Q: How can a nanobody hold on to a helical face of the copper protein pseudoazurin, where acidic side chains that favor water lie among small nonpolar patches?

A: It has to offer partners to the charges it covers while fitting against the carbon surface between them. Structures and changes in binding here are all computed, not measured.

Q: The target is: MPNRGEAGVMVFEPAFIEAAPGNTLRFIATDRGHNAQGIEGMLPEGAAAFISRPGDDFELTVTKEGIYGVKCTPHFAMGMVALIQVGAADNLDAALDVKHRGKAAGVFENLFAQVRQ

The starting nanobody is: QVQLQESGGGLVQPGGSLRLSCAASGRIGSIIRASWFRQAPGKEREFVAVARKSDGWTFYADSVQGRFTVSRDDAKNTVYLQMNSLKPEDTAVYYCAIYLGNRGGRVELYWGQGTQVTVSA

In silico complex, binder last:
């Protein structure tokens, strides 16, 4: 089943998304100030970087297995982040080594705790 | 199989201290990352503290920064949470979670069963 993410004011909902390779995730911008950006170091090997324009709906087709860390660029420090698990979390060690500041670090700890075996 | 056993919870007065322990048993290998979470009645589980093995990085939720300290004893496969200057708002069930790595294509993330901490006047 393809999972869908929806970016709301100050939060992604749901913030944790499980998907399969080939699924398309849709990020719905409910406010013109929000976007979805892949976090450097928190994308599977071979996955393309991405950044949507603020206010635009965005579709991401996830083809590589692993953990995708997603942020809202201007609201990252306030903890507006999401985590997508696509199949096996092969890059989890690398994703866990990325350092975050502010509220994002705590939000990601809650999301990492949801990663499936 | 890996099992976690939390201990050290209890009832304390505001301003008091407790030390929680999380002992891991089974085929542990190396604890790459250890975290503490807590869940108060009717609320979602929330992050408290994390310790990473690779560089010794620790990080704390704003609500506990300066009062709680996470530490680890790798020889005993045990993780600790020292809780000082406790407040009624710290009342919750505390859980440890340990990450042992991605071994054999499996994410090895384990949770303890929780230990109750109650802070009341």
């Amino acid at each position: 089943m393809p999972n869908r993410g929806e970016a709301g004011v100050m939060v992604f909902e749901p913030a944790f998304i499980e998907a399969a390779p080939g699924n398309t995730l849709r990020f719905i911008a409910t406010d013109r100030g929000h976007n979805a950006q892949g976090i450097e170091g928190m994308l599977p090997e071979g996955a393309a970087a991405f950044i949507s324009r603020p206010g635009d709906d965005f579709e991401l087709t996830v083809t590589k297995e692993g953990i995708y860390g997603v942020k809202c660029t201007p609201h990252f420090a306030m903890g507006m982040v999401a985590l997508i698990q696509v199949g096996a979390a092969d890059n989890l060690d690398a994703a866990l080594d990325v350092k975050h500041r502010g509220k994002a670090a705590g939000v990601f700890e809650n999301l990492f705790a949801q990663v499936r075996q | 199989q890996v099992q976690l056993q939390e201990s050290g919870g209890g009832l304390v007065q505001p301003g008091g201290s407790l030390r929680l322990s999380c002992a891991a048993s089974g085929r542990i290998g190396s604890i790459i990352r250890a975290s503490w979470f807590r869940q108060a009645p009717g609320k979602e589980r929330e992050f408290v503290a994390v310790a990473r093995k690779s560089d010794g990085w620790t990080f704390y939720a704003d609500s506990v920064q300066g009062r709680f300290t996470v530490s680890r004893d790798d020889a005993k496969n045990t993780v600790y949470l020292q809780m000082n200057s406790l407040k009624p708002e710290d009342t919750a069930v505390y859980y440890c979670a340990i990450y042992l790595g991605n071994r054999g294509g499996r994410v090895e993330l384990y949770w303890g069963q929780g230990t109750q901490v109650t802070v009341s006047a």

Numbering both sequentially, with no antibody scheme, where do they meet?

A: The binder's Arg33 and Ser35 in CDR1 engage the target's Glu109, with framework Phe37 and Phe47 alongside. CDR2 lies by the target's Asp97, Lys99 and Ala105, while CDR3 reaches its Leu92, Asp93 and Gln117.

Q: What do the binder swaps Asn102Phe and Arg106Met do in CDR3?

A: Predicted binding is about the same, so the start remains the working design. Phe102 trades a hydrogen bond to the target's Ala89 backbone for contact with Ala89 and Asp90, perhaps an even exchange. Met106 only grazes the target's Gln117.

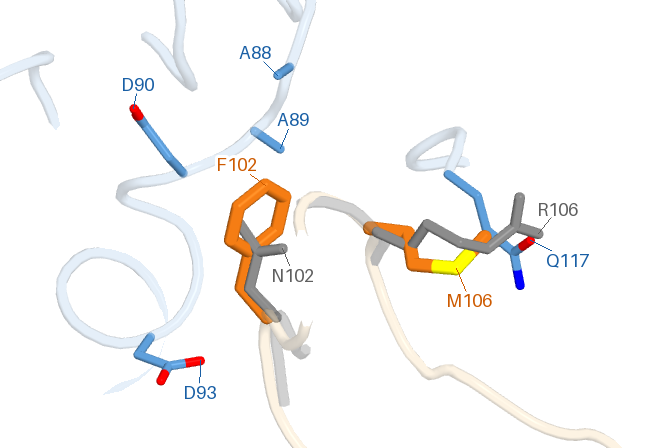
Asn102Phe and Arg106Met near the target's Ala89, Asp90 and Gln117, with old side chains gray, new ones orange and target residues blue. Dashes in these pictures mark polar contacts in a single prediction; the description keeps to bonds found in a majority of the models.

Q: What about Val50Lys, Arg106Tyr and Val107Tyr?

A: The modelled interaction gets far weaker, with no reliable pose, and the swaps are dropped. Val50 rests against the target's Glu109, and Val107 against its Leu92, Val115 and Gln117. Longer or bulkier replacements may not fit, but none can be singled out.

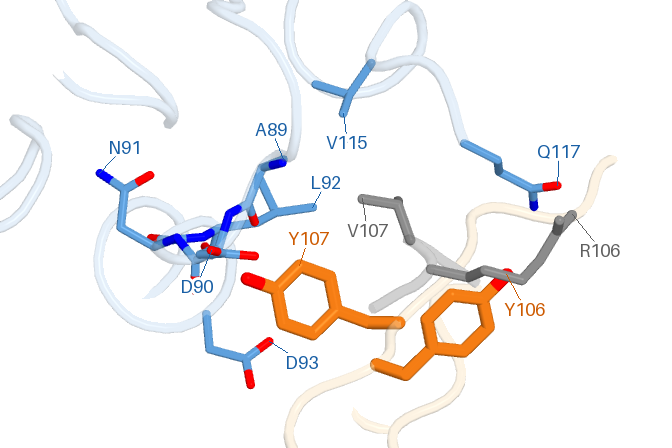
Val107Tyr and Arg106Tyr, overlaid on the earlier pose, near the target's Leu92, Val115 and Gln117.

Q: And Ser54Arg with Phe59Ile, in CDR2?

A: Predicted binding hardly changes, and the start stays. Arg54 forms a salt bridge with the target's Asp97, but Ile59 loses the target's Gly106 and the binder's Ser35 loses its hydrogen bond. Gain and loss may cancel.

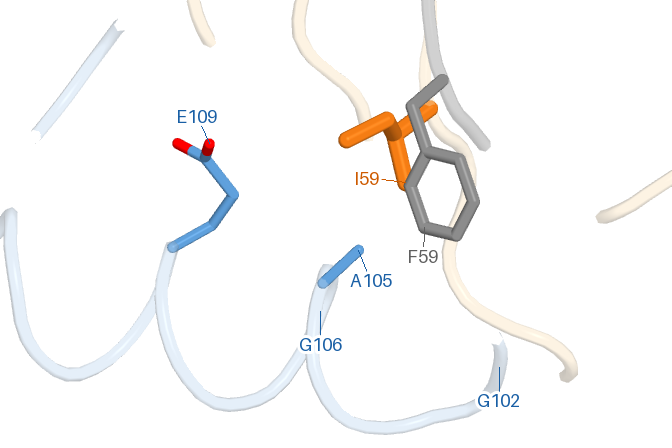
Phe59Ile beside the target's Ala105 and Gly106.

Q: How do Arg33Phe, Ser35His and Phe59Leu fare?

A: They make predicted binding much weaker and are discarded. No dependable pose emerges. Together they replace both the salt bridge partner and the hydrogen bond partner of the target's Glu109, a plausible but unisolated cause.

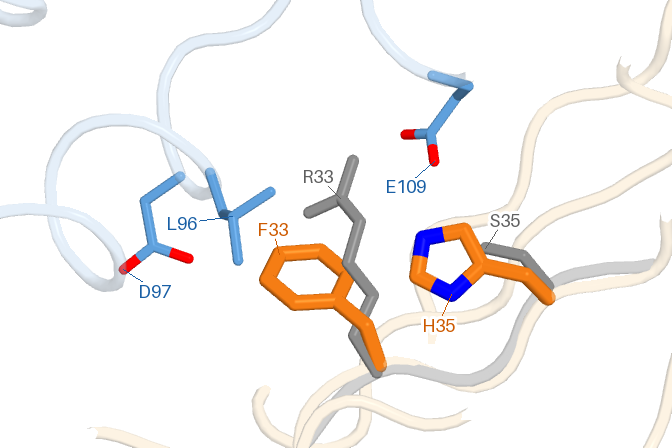
Arg33Phe and Ser35His, overlaid on the earlier pose, near the target's Leu96 and Glu109.

Q: What follows from Val50Leu and Ser54Lys?

A: Predicted binding is stronger, and this becomes the working design. Leu50 still lies against the target's Glu109, which now also sits snugly against the binder's Arg33 and Ser35. Lys54 forms a salt bridge with the target's Asp97, which serine only brushed. Closer fit and charge pairing could both contribute.

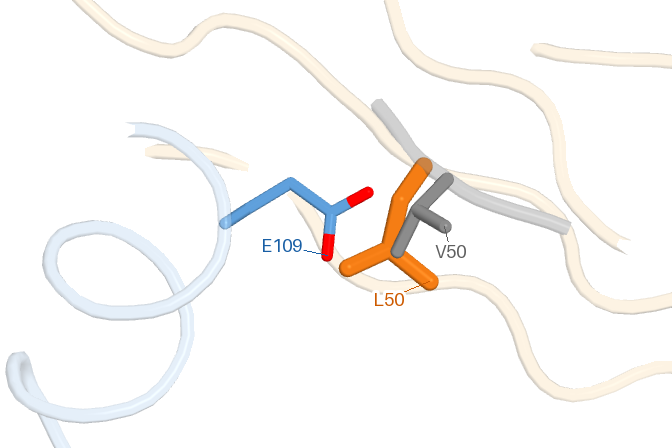
Val50Leu beside the target's Glu109.

Q: Suppose that design takes Trp57Ile, Arg106Lys and Leu109Tyr?

A: The modelled interaction gets weaker, so none is kept. Tyr109 adds a hydrogen bond to the target's Glu109, but Ile57 scarcely reaches the target's Lys99, against which tryptophan rested, and Lys106 has no steady contact. The binder's Arg52 also loses a hydrogen bond to the target's Leu96 backbone. These losses seem to outweigh the gain.

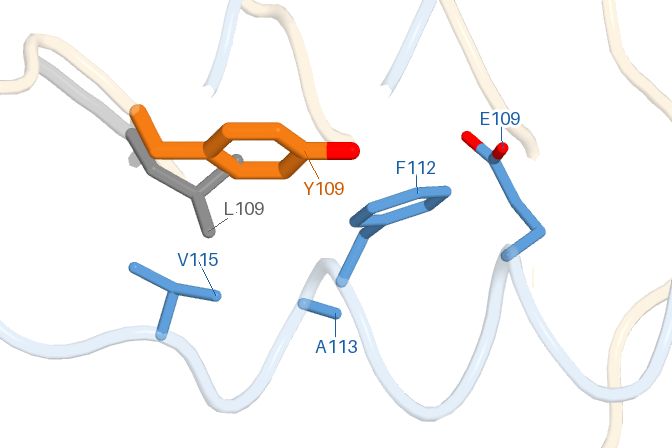
Leu109Tyr near the target's Glu109 and Ala113.

Q: And Phe59Leu alone?

A: Weaker predicted binding results, and phenylalanine stays. Leucine still touches the target's Ala105, and the binder's Arg52 even gains a salt bridge with the target's Asp97, though Arg33 lies less closely against Glu109. A broad ring may cover this flat patch better, but the contacts do not settle it.

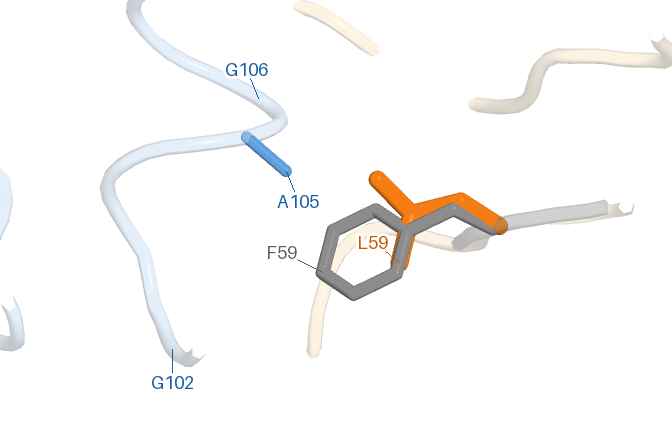
Phe59Leu near the target's Gly102, Ala105 and Gly106.

Q: What does Arg33Asn do?

A: Predicted binding is far weaker, with no trustworthy pose, so arginine stays. It forms a salt bridge with the target's Glu109, hydrogen bonds to the Leu96 backbone and lies against both residues. Short, neutral asparagine presumably cannot span them or balance the charge.

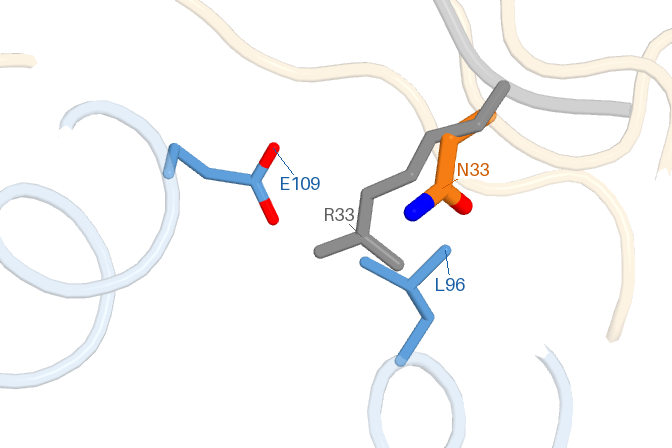
Arg33Asn near the target's Leu96 and Glu109.

Q: How about Leu50Pro, Arg106Tyr and Leu109Ala?

A: Here the modelled interaction gets much weaker, the pose is uncertain, and the working design stands. The two leucines cover the target's Glu109 and Ala113. Alanine offers less surface and proline may distort its strand, though blame cannot be divided.

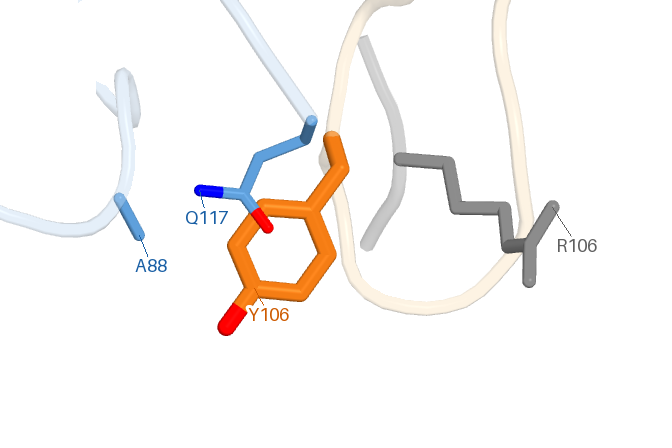
Arg106Tyr near the target's Ala88 and Gln117.

Q: What happens with Ser35Tyr?

A: Predicted binding is weaker, and serine stays. Tyrosine keeps the hydrogen bond to the target's Glu109, but the binder's Arg52 loses its bonds to the backbone of the target's Leu96 and Asp97. The large ring probably shifts the surrounding interface.

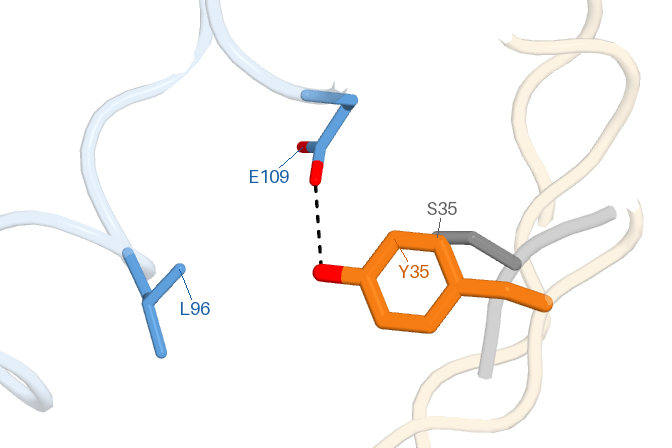
Ser35Tyr near the target's Leu96 and Glu109.

Q: And Arg33Lys with Asn102Phe?

A: The pair makes the modelled interaction weaker and is dropped. Lys33 keeps the salt bridge with the target's Glu109 but loses all hold on its Leu96. Phe102 again meets the target's Ala89 and Asp90. Since it appeared earlier without a net cost, lysine is the likelier cause, suggesting that arginine supplies more than charge.

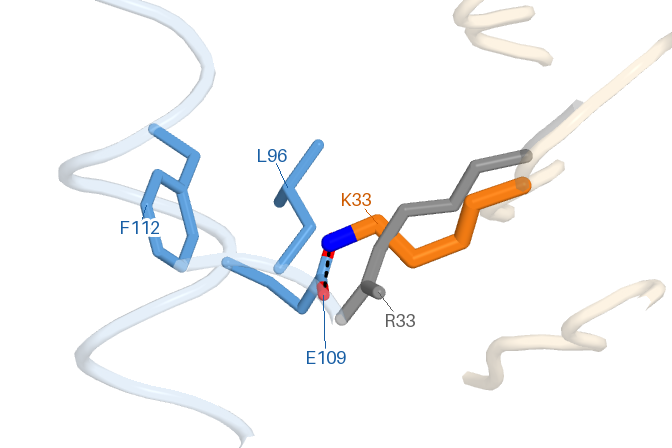
Arg33Lys near the target's Leu96, Glu109 and Phe112.

Q: What comes of Lys54Glu and Arg106Lys?

A: Predicted binding is weaker, so neither carries forward. Lys106 settles against the target's Gln117, but Glu54 replaces a salt bridge with a negative charge beside the target's Asp97. Repulsion is the likely cost, even though the binder's Arg52 now pairs with that aspartate.

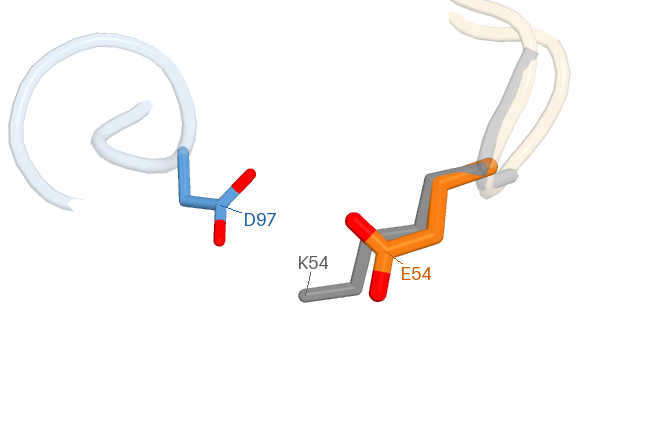
Lys54Glu beside the target's Asp97.

Q: What does Arg106Tyr do by itself?

A: The modelled interaction gets stronger, giving a new working design. Tyrosine, like arginine, only skims the target's Gln117, so its own contacts do not explain this. Elsewhere, the binder's Trp57 gains the target's Ala105, Val107 gains Asp93, and Arg52 no longer crowds the target's positive Lys99. The benefit may be indirect, and the earlier collapses involving this swap probably owe more to its companions.

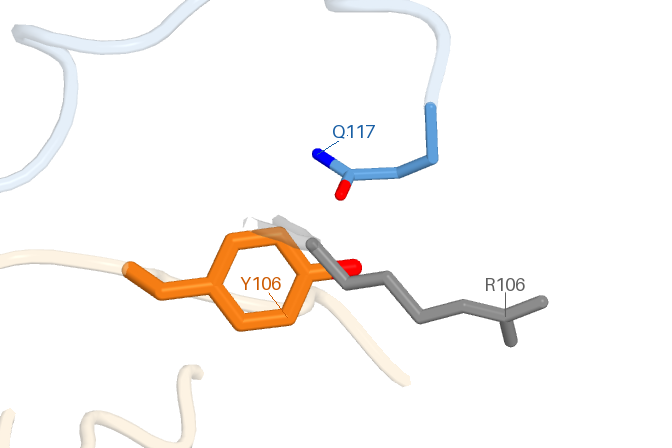
Arg106Tyr near the target's Gln117, with the earlier binder overlaid on the new pose.

Q: And adding Ile32Tyr, Gly101Lys and Glu108Asn?

A: Predicted binding is stronger, and all three join the working design. Where isoleucine hardly reached the target's Asp93, Tyr32 lies against Asp93 and Leu96 and hydrogen bonds to the Asp93 backbone and to Asp97. Lys101 adds a salt bridge with Asp93, where glycine had no steady contact. Asn108 remains peripheral but removes a negative charge. All plausibly suit this acidic face, though their shares are unknown.

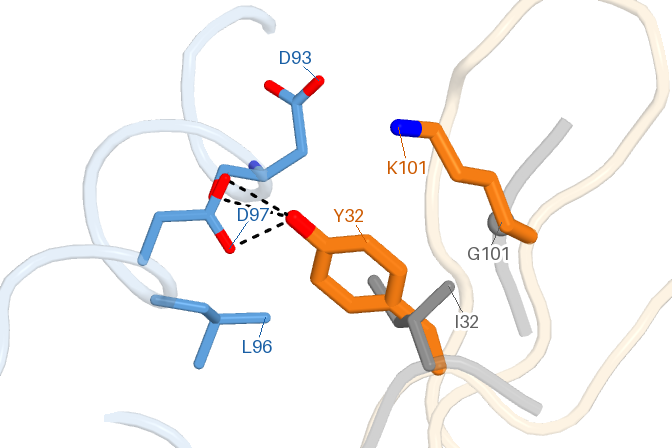
Ile32Tyr and Gly101Lys near the target's Asp93, Leu96 and Asp97.

Q: What about Tyr32Phe, Ser35Ala and Leu109Met?

A: With these, the modelled interaction gets weaker, and the working design is unchanged. Phe32 keeps only the target's Leu96, Ala35 cannot hydrogen bond to its Glu109, and Met109 loses a backbone bond to its Gln117. Nonpolar contact apparently does not make up for the lost bonds.

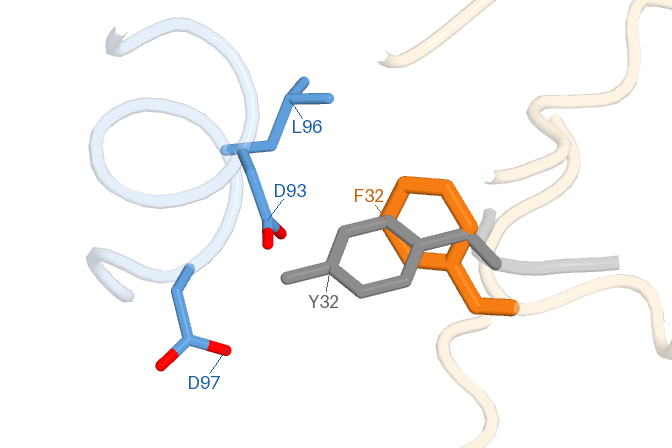
Tyr32Phe near the target's Asp93, Leu96 and Asp97.

Q: And Ser35Gly?

A: Predicted binding is far weaker, so serine remains. Glycine loses both the hydrogen bond and the close fit to the target's Glu109, and the binder's Trp57 and Phe59 lose contact with the target's Ala105 and Gly102 respectively. It may leave a gap beside the covered charge and loosen the strand.

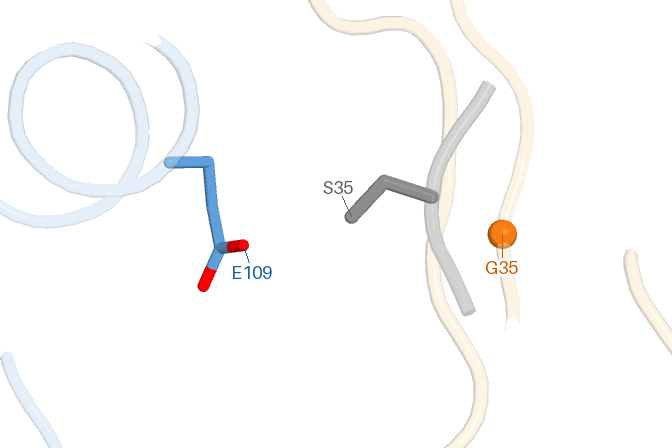
Ser35Gly beside the target's Glu109.

Q: Which design is best overall?

A: The one carrying Ile32Tyr, Val50Leu, Ser54Lys, Gly101Lys, Arg106Tyr and Glu108Asn. Its predicted binding is far stronger than the start's, with a confidently modelled interface.

Its sequence is: QVQLQESGGGLVQPGGSLRLSCAASGRIGSIYRASWFRQAPGKEREFVALARKKDGWTFYADSVQGRFTVSRDDAKNTVYLQMNSLKPEDTAVYYCAIYLKNRGGYVNLYWGQGTQVTVSA

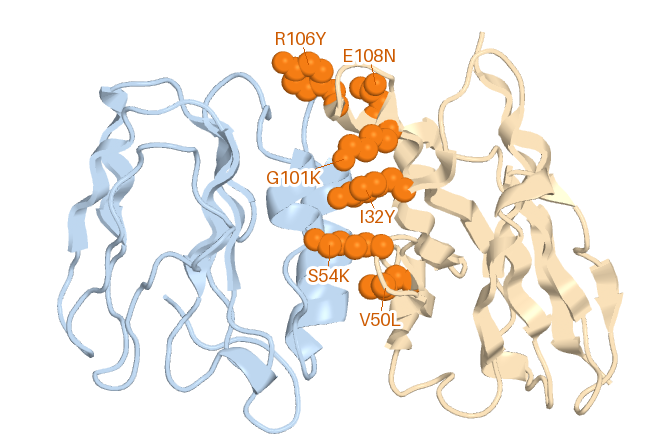
The final complex, with the target pale blue, the binder pale orange and side chains that differ from the start as orange spheres.

Q: What does this target want from a binder?

A: The predictions favor a close, tailored setting for the target's Glu109: arginine at binder position 33, which also holds the target's Leu96, a small hydroxyl at 35, and nonpolar cover from Phe37, Phe47 and Leu50. The target's Asp93 and Asp97 appear to suit lysines at binder positions 101 and 54, with Tyr32 bridging them and Arg52 bonding to the nearby backbone.

Around these, the predictions favor rings at binder positions 57 and 59 over the target's Ala105, tyrosine at 106, and Val107 and Leu109 against the target's Leu92 and Ala113. They disfavor shortening Arg33, removing or greatly enlarging the Ser35 side chain and, less certainly, placing an acid beside the target's Asp97 or losing the Tyr32 hydroxyl.